# Mutating a nanobody against a DUF952 protein

The target was a DUF952 domain-containing protein from Alphaproteobacteria: MKVHCNVVYRVFKKEEFEEFKNKELFSGNTLDKESGFIHLSTKKQIFGTITKYYLEEKDLKVVKFNTSDLKHKLKWEKSRDEDFFPHFYGILRFDWITEIL

The starting binder was a 122-residue nanobody: QVQLQESGGGLVQAGGSLRLSCAASGTGFTVLYMGWYRQAPGKERELVASISDDLQTDYADSVKGRFTISRDNAKNTVYLQMNSLKPEDTAVYYCAVAVRDRELGLQLYVYWGQGTQVTVSS

Folding the sequences together gives this model.
């Protein structure tokens, strides 16, 4: 099954985002490293992601990436709920951010 | 500060319908996402449905085809139409909204309602 998305999103804790900004590279948080890929979201998946994983956070940074910059390392894989989620098998670059929500 | 007013819960027989409402009031914020979670006794809180400000929806598999989420952006109100209710839908249903508040510097912050009981009898 092919997923037709031109953009994907990443939810960051404020501190994670500041580190990403300072280092200009992001290799994943603890969960990402345990999974072997960076977890991303579609726009409609953002709210579920926030409330499932970031419930205690007071301020979050949600950033947008073009799928064209992620190329072959972006894979759409069925997780739970039979929905496809964007998984990135690489290191994110800060200059790939196209928008901060 | 955002305040949430939930309504529409209650007792209903299996196969019946209920409509939940949740209004977000206050000033100085933009509501980006609204949604409903539920928590049954002894279970974790789970997402039921959510809707973005541009009306993109997301549903739990267990409610697809039976529940419909909608929102009225002018009133900052979200609705959950629940049809073909089953005893397994019995839970406390919580409204949740994700807002941007530029005056407080909050890019995205989630507020929760107090919850409303939905009980579906067999």
């Amino acid at each position: 099954m092919k997923v037709h998305c031109n953009v994907v999103y990443r939810v960051f804790k404020k501190e994670e985002f500041e580190e990403f900004k300072n280092k200009e590279l992001f290799s994943g948080n603890t969960l990402d490293k345990e999974s072997g890929f960076i977890h991303l979201s579609t726009k409609k998946q953002i709210f579920g992601t926030i409330t499932k994983y970031y419930l205690e956070e007071k301020d979050l940074k949600v950033v947008k990436f073009n799928t064209s910059d992620l190329k072959h390392k972006l894979k759409w894989e069925k997780s739970r709920d039979e929905d496809f989620f964007p998984h990135f098998y690489g290191i994110l670059r800060f200059d790939w951010i196209t928008e901060i929500l | 500060q955002v305040q949430l007013q939930e309504s529409g819960g209650g007792l209903v027989q299996a196969g019946g319908s209920l409509r939940l409402s949740c209004a977000a009031s206050g000033t100085g914020f933009t509501v980006l996402y609204m949604g409903w979670y539920r928590q049954a006794p002894g279970k974790e809180r789970e997402l039921v449905a959510s809707i973005s400000d541009d009306l993109q929806t997301d549903y739990a598999d267990s409610v697809k085809g039976r529940f419909t989420i909608s929102r009225d952006n002018a009133k900052n109100t979200v609705y959950l139409q629940m049809n073909s209710l089953k005893p397994e839908d019995t839970a406390v249903y919580y409204c949740a909204v994700a807002v941007r508040d530029r005056e407080l510097g909050l890019q995205l912050y989630v507020y929760w309602g107090q919850g409303t009981q939905v009980t579906v009898s067999s």

The site combined a helical stretch of the target, K43 to Y53, with the loop and strand running from L55 to V62 and the C-terminal I100 and L101. The nanobody's Y33, Y37, S50, A96 and A98 surrounded the target's exposed F47, while CDR3 lay along target residues K58 to K61. Both chains are numbered sequentially, with no antibody numbering scheme, and all mutations were in the nanobody.

Every structure and outcome here was predicted by computer, and no binding was measured.

## D54Y

D54, in CDR2, formed a salt bridge with the target's K43. With tyrosine in its place, the candidate was predicted to bind more weakly than the starting design. The new residue could not be placed reliably, but losing the negative charge opposite a lysine was a plausible cause.

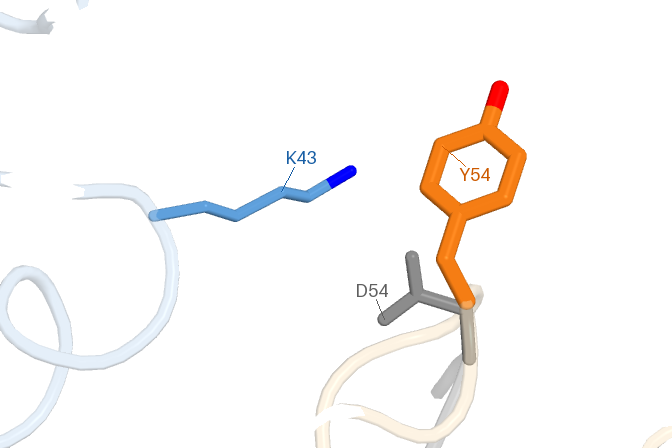
D54Y near the target's K43, with the old side chain gray, the new one orange and target residues blue. Here and below, any dashes link polar atoms that lie close in one sampled model; the discussion ignores those that don't recur across predictions.

## L106S

L106, in CDR3, only grazed the target's K58 and D59. Swapping it for serine left predicted binding about the same. S106 rested against the target's I100, and the binder's L108 traded target I50 for V62, while Q107 lost a backbone hydrogen bond to target D59. The loop apparently shifted with no net benefit.

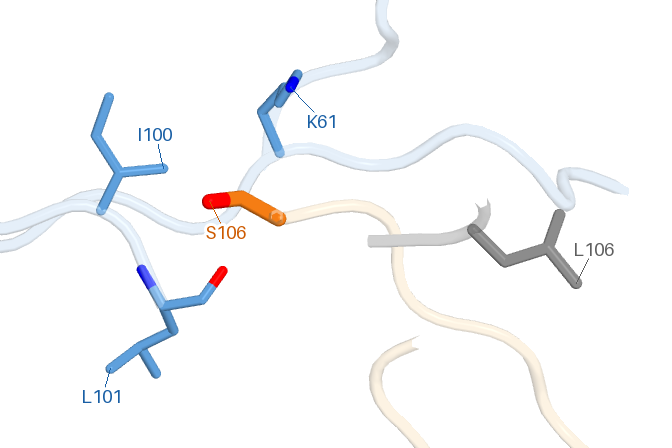
L106S with target K61, I100 and L101, the old binder overlaid on the new pose.

## G35Y

This candidate put tyrosine at G35, a CDR1 residue at the very edge of contact with the target's F47. The modelled interaction got weaker. No trustworthy pose emerged for the tyrosine, though its ring may have needed the space that F47 occupied.

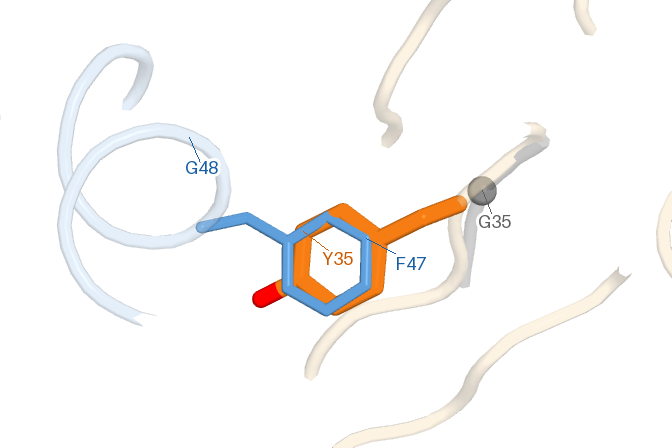
G35Y with target F47 and G48, the variant overlaid on the earlier design's pose.

## A96E

The methyl group of A96, at the base of CDR3, lay against the target's F47. Predicted binding was weaker with glutamate there. Its placement was too uncertain to read contacts from, but a longer, charged side chain probably suited this hydrophobic spot poorly.

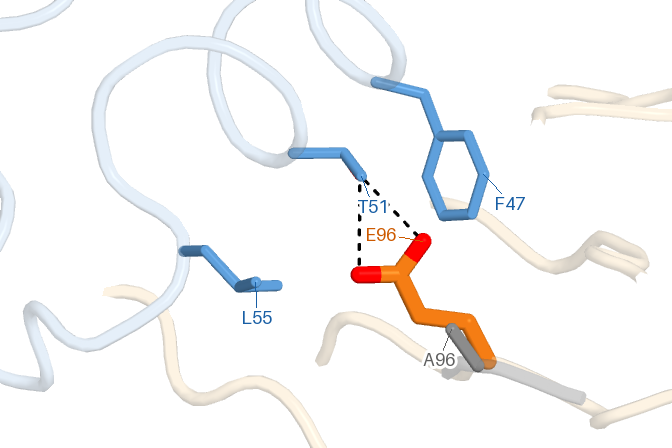
A96E near target F47, T51 and L55.

## Q107S

Q107, in CDR3, made hydrogen bonds to the target's D59, K61 and L101, and leaned on the latter two. Shortening it to serine strengthened the modelled interaction, making this the best design so far.

S107 hydrogen-bonded to D59 and K61 and sat close against D59, giving up L101. The binder's L106 picked up target I100, while L108 lost target I50. A short hydroxyl side chain may have served these charged neighbours with less flexibility to restrain than glutamine.

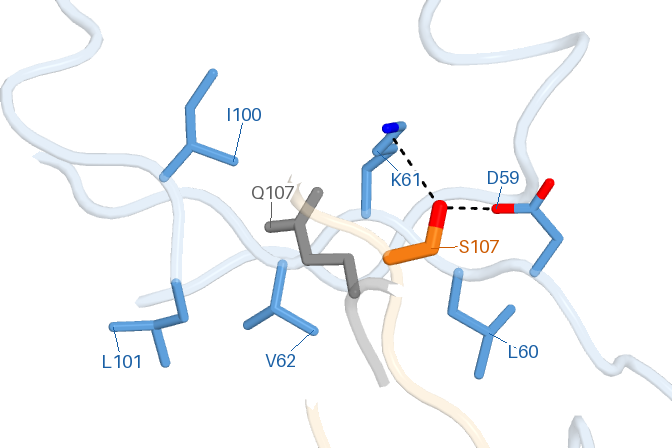
Q107S among target D59, L60, K61, V62, I100 and L101.

## Y33W

Y33, in CDR1, hydrogen-bonded to the backbone of the target's K43 and lay across K43, I46 and F47. The tryptophan candidate was predicted to bind more tightly, and the mutation was carried forward with Q107S.

W33 kept all those contacts and also reached the target's L101. The larger indole probably covered more hydrophobic surface while still offering a hydrogen-bond donor.

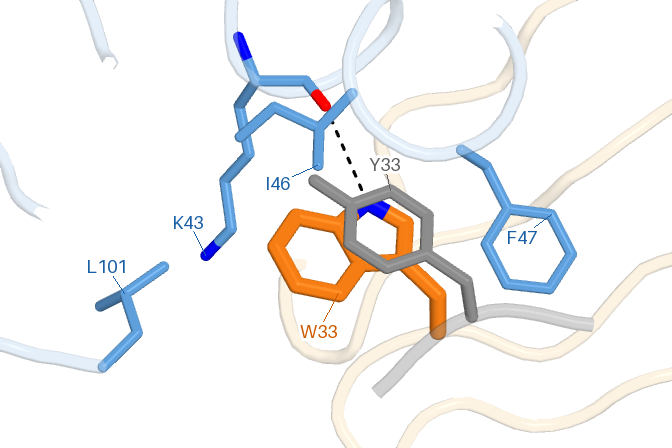
Y33W against target K43, I46, F47 and L101.

## G35S

Here G35, still only brushing the target's F47, became serine. The candidate was predicted to bind more weakly than the best design so far.

S35 and the binder's V110 both came up against F47, while the binder's L32 lost target L101. Even a small side chain may have nudged F47 out of its preferred position, so closer contact need not have meant a better fit.

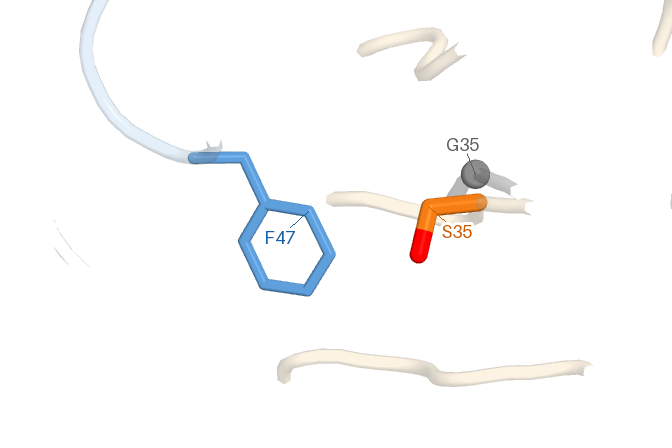
G35S beside the target's F47.

## L108G

L108, in CDR3, rested on the target's L60 and shared a backbone-to-backbone hydrogen bond with it. Cutting it back to glycine made little difference to predicted binding, and leucine stayed.

G108 only skimmed target I50 and L60. The binder's V110 gained target T51, and L32 lost target L101. These changes did not clearly explain why losing the L60 contacts cost so little.

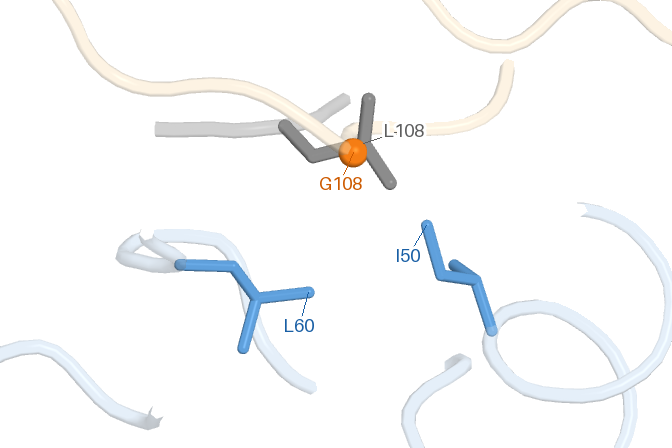
L108G with target I50 and L60, the old binder overlaid on the new pose.

## V97L

V97, in CDR3, had only marginal contact with the target's F47. With leucine there, the modelled interaction was essentially unchanged, so valine was retained. L97 found no consistent partner on the target, suggesting that the side chain pointed away from the interface.

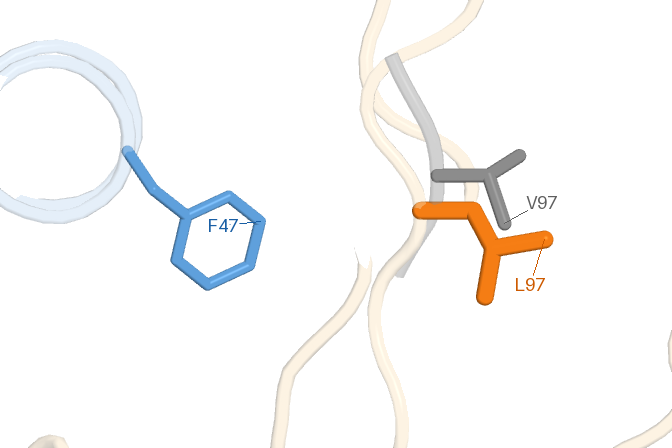
V97L near the target's F47.

## A96W

This candidate replaced A96, which touched the target's F47, with tryptophan. Predicted binding got weaker.

W96 reached target F47, I50 and L55. The binder's Y37 and R45 also met L55, and R45 hydrogen-bonded to the backbone of target T51. However, binder residues L32, D54 and A98 lost close contact with target L101, K43 and F47, respectively. The bulky ring probably pushed the partners into a less favorable arrangement.

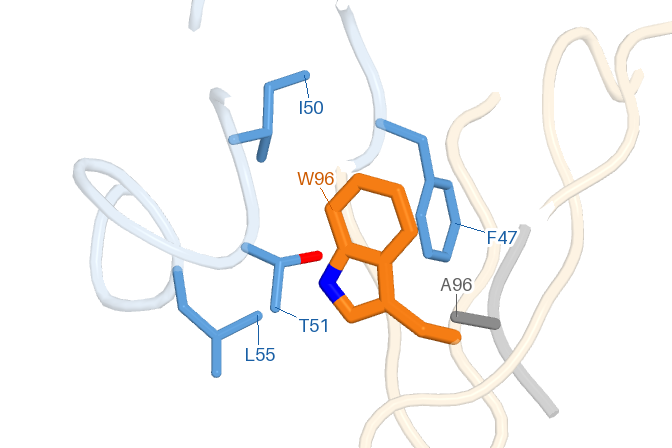
A96W among target F47, I50, T51 and L55.

## R100I

The binder's R100, in CDR3, leaned on the target's L101. An isoleucine candidate was predicted to bind about as tightly, and was not kept. The isoleucine also touched L101, and the binder's V110 gained target T51. Arginine's hydrocarbon stem may have been doing the useful work, with its charge adding little.

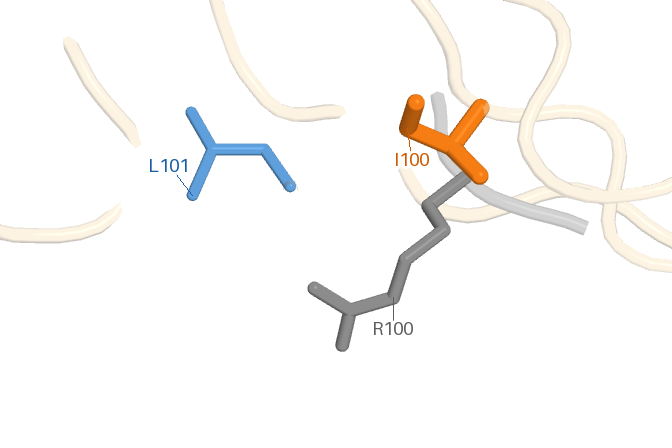
R100I beside the target's L101.

## D58T

The binder's D58, in CDR2, touched the target's K44 and sat near the like-charged target D83. Changing it to threonine neither strengthened nor weakened predicted binding appreciably, so aspartate remained.

T58 still touched K44. Removing the charge may have relieved repulsion from D83 while sacrificing a similar attraction to the lysine.

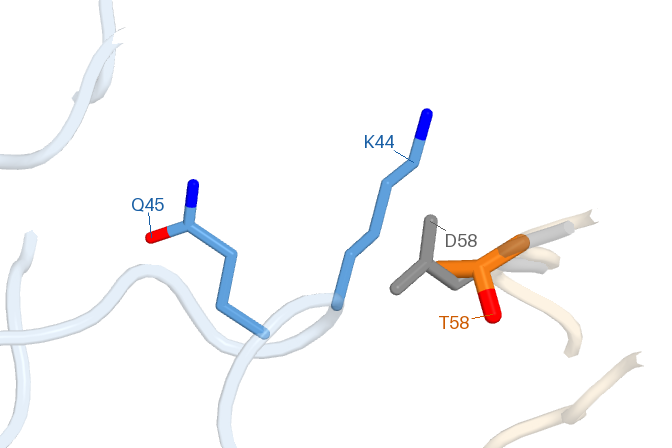
D58T near target K44 and Q45.

## L106K+Y109R

Two CDR3 residues changed together. L106 touched the target's I100 and hydrogen-bonded through its backbone to target K61, while Y109 lay against target D59 and hydrogen-bonded to it. The modelled interaction got stronger, and both mutations joined the best design so far.

K106 stayed against I100. R109 formed a salt bridge with D59, rested on target K58 and hydrogen-bonded to its backbone. The new charge pair was a plausible contributor, but neither mutation was tested alone, so the credit belonged to the pair.

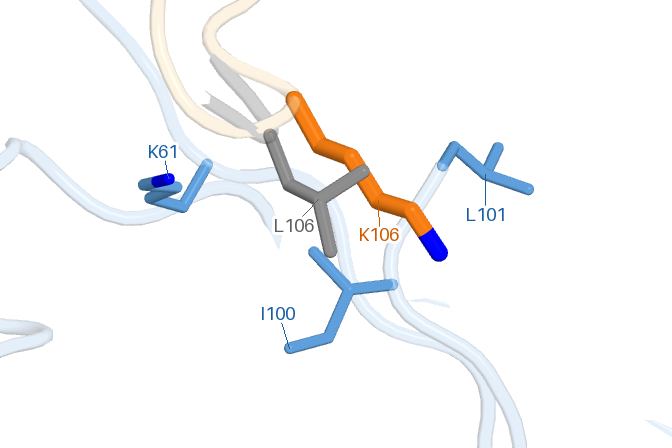
L106K, from the double mutant, near target K61, I100 and L101.

## G35F+R100V

This candidate put phenylalanine at G35, on the fringe of the target's F47, and valine at R100, which touched target L101. It was predicted to bind far more weakly.

F35 met F47, V100 kept L101, and the binder's V110 gained F47. But binder residues W33 and L47 both lost F47, and W33 lost its hydrogen bond to the target's K43 backbone. Earlier results at these positions made crowding by F35 the likelier cause, though this candidate could not separate the two mutations.

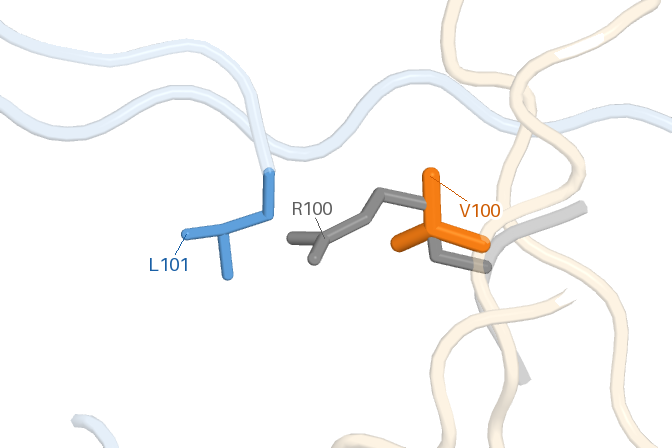
R100V, from the double mutant, beside the target's L101.

## L108I

By now L108 touched the target's V62 and still shared its backbone hydrogen bond with target L60. Predicted binding was stronger with isoleucine, which was carried forward.

I108 made the same contacts, and the binder's L32 lost target L101, so the contacts did not explain the gain. Isoleucine's beta-branched side chain favors an extended backbone and may have steadied the pairing with the target's strand. That would also fit glycine's neutral result, if leucine had offered little such support.

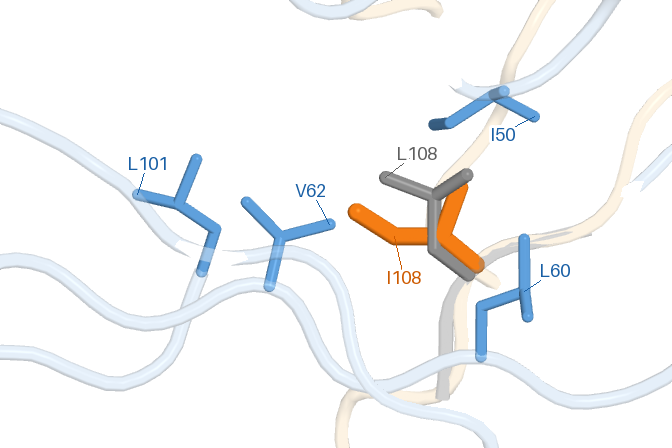
L108I among target I50, L60, V62 and L101.

## G35L

Leucine alone replaced G35, which had remained just within reach of the target's F47. The modelled interaction got much weaker.

L35 pressed against F47, while the binder's L47 lost that ring and W33 lost both its hydrogen bond and its close contact with target K43. Tyrosine, serine and leucine had each lowered predicted binding, suggesting that glycine's value lay in the room it left.

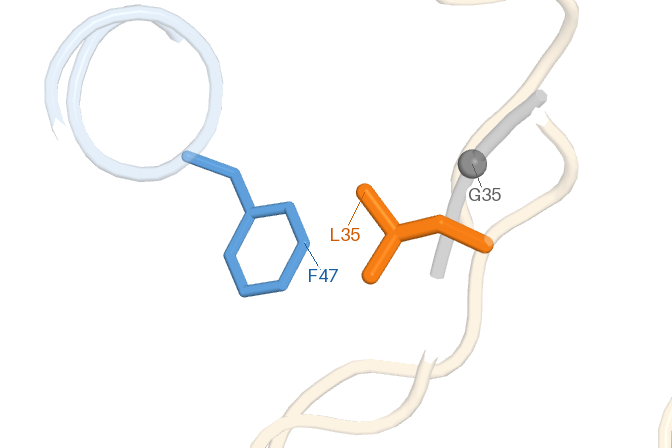
G35L against the target's F47.

## A96G

This mutation removed the methyl group with which A96 touched the target's F47. The candidate was predicted to bind far more tightly and became the best design so far.

G96 hardly contacted F47. The binder's Y37 gained target L55, and R45 hydrogen-bonded to the backbone of target T51 and K52. In exchange, Y37 lost its hydrogen bond to T51, W112 lost contact with T51, and S107 eased away from target D59.

The extra room probably let the target's helix settle against the framework. A96W had gained similar framework contacts yet weakened predicted binding, so space around F47 seemed a better explanation than those contacts alone.

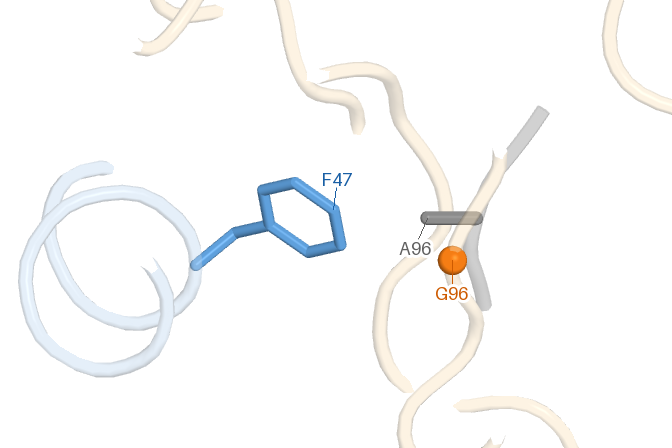
A96G beside the target's F47.

## The final design

The best design overall carried Y33W+A96G+L106K+Q107S+L108I+Y109R: QVQLQESGGGLVQAGGSLRLSCAASGTGFTVLWMGWYRQAPGKERELVASISDDLQTDYADSVKGRFTISRDNAKNTVYLQMNSLKPEDTAVYYCGVAVRDRELGKSIRVYWGQGTQVTVSS

It was predicted to bind far more tightly than the starting nanobody, and its interface was modelled with confidence.

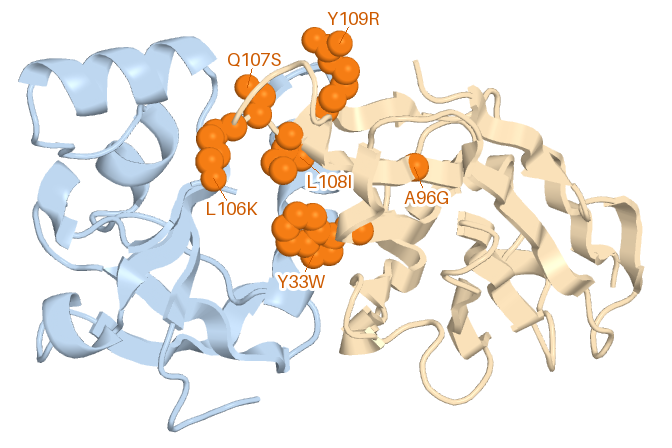
The final complex, with the target pale blue, the binder pale orange and side chains that differ from the start shown as orange spheres.

## What this target wants from a binder

Above all, the predictions favored room for the target's F47: glycine at binder positions 35 and 96, with L47, S50 and W112 around the ring. They favored tryptophan at 33, spanning target K43, I46, F47 and L101, and aspartate over tyrosine at 54, opposite K43. The binder's Y37 and R45 completed this face against target T51, K52 and L55.

Along the target's strand, the predictions favored a small polar serine at 107 and isoleucine at 108, whose backbone paired with target L60. Lysine at 106 and arginine at 109 were favored together, with the arginine facing target D59.

The substitutions tried at binder positions 58, 97 and 100 offered little on their own. The changes to avoid, according to the predictions, were adding a side chain at 35, putting bulk or negative charge at 96, and giving up the salt bridge to the target's K43.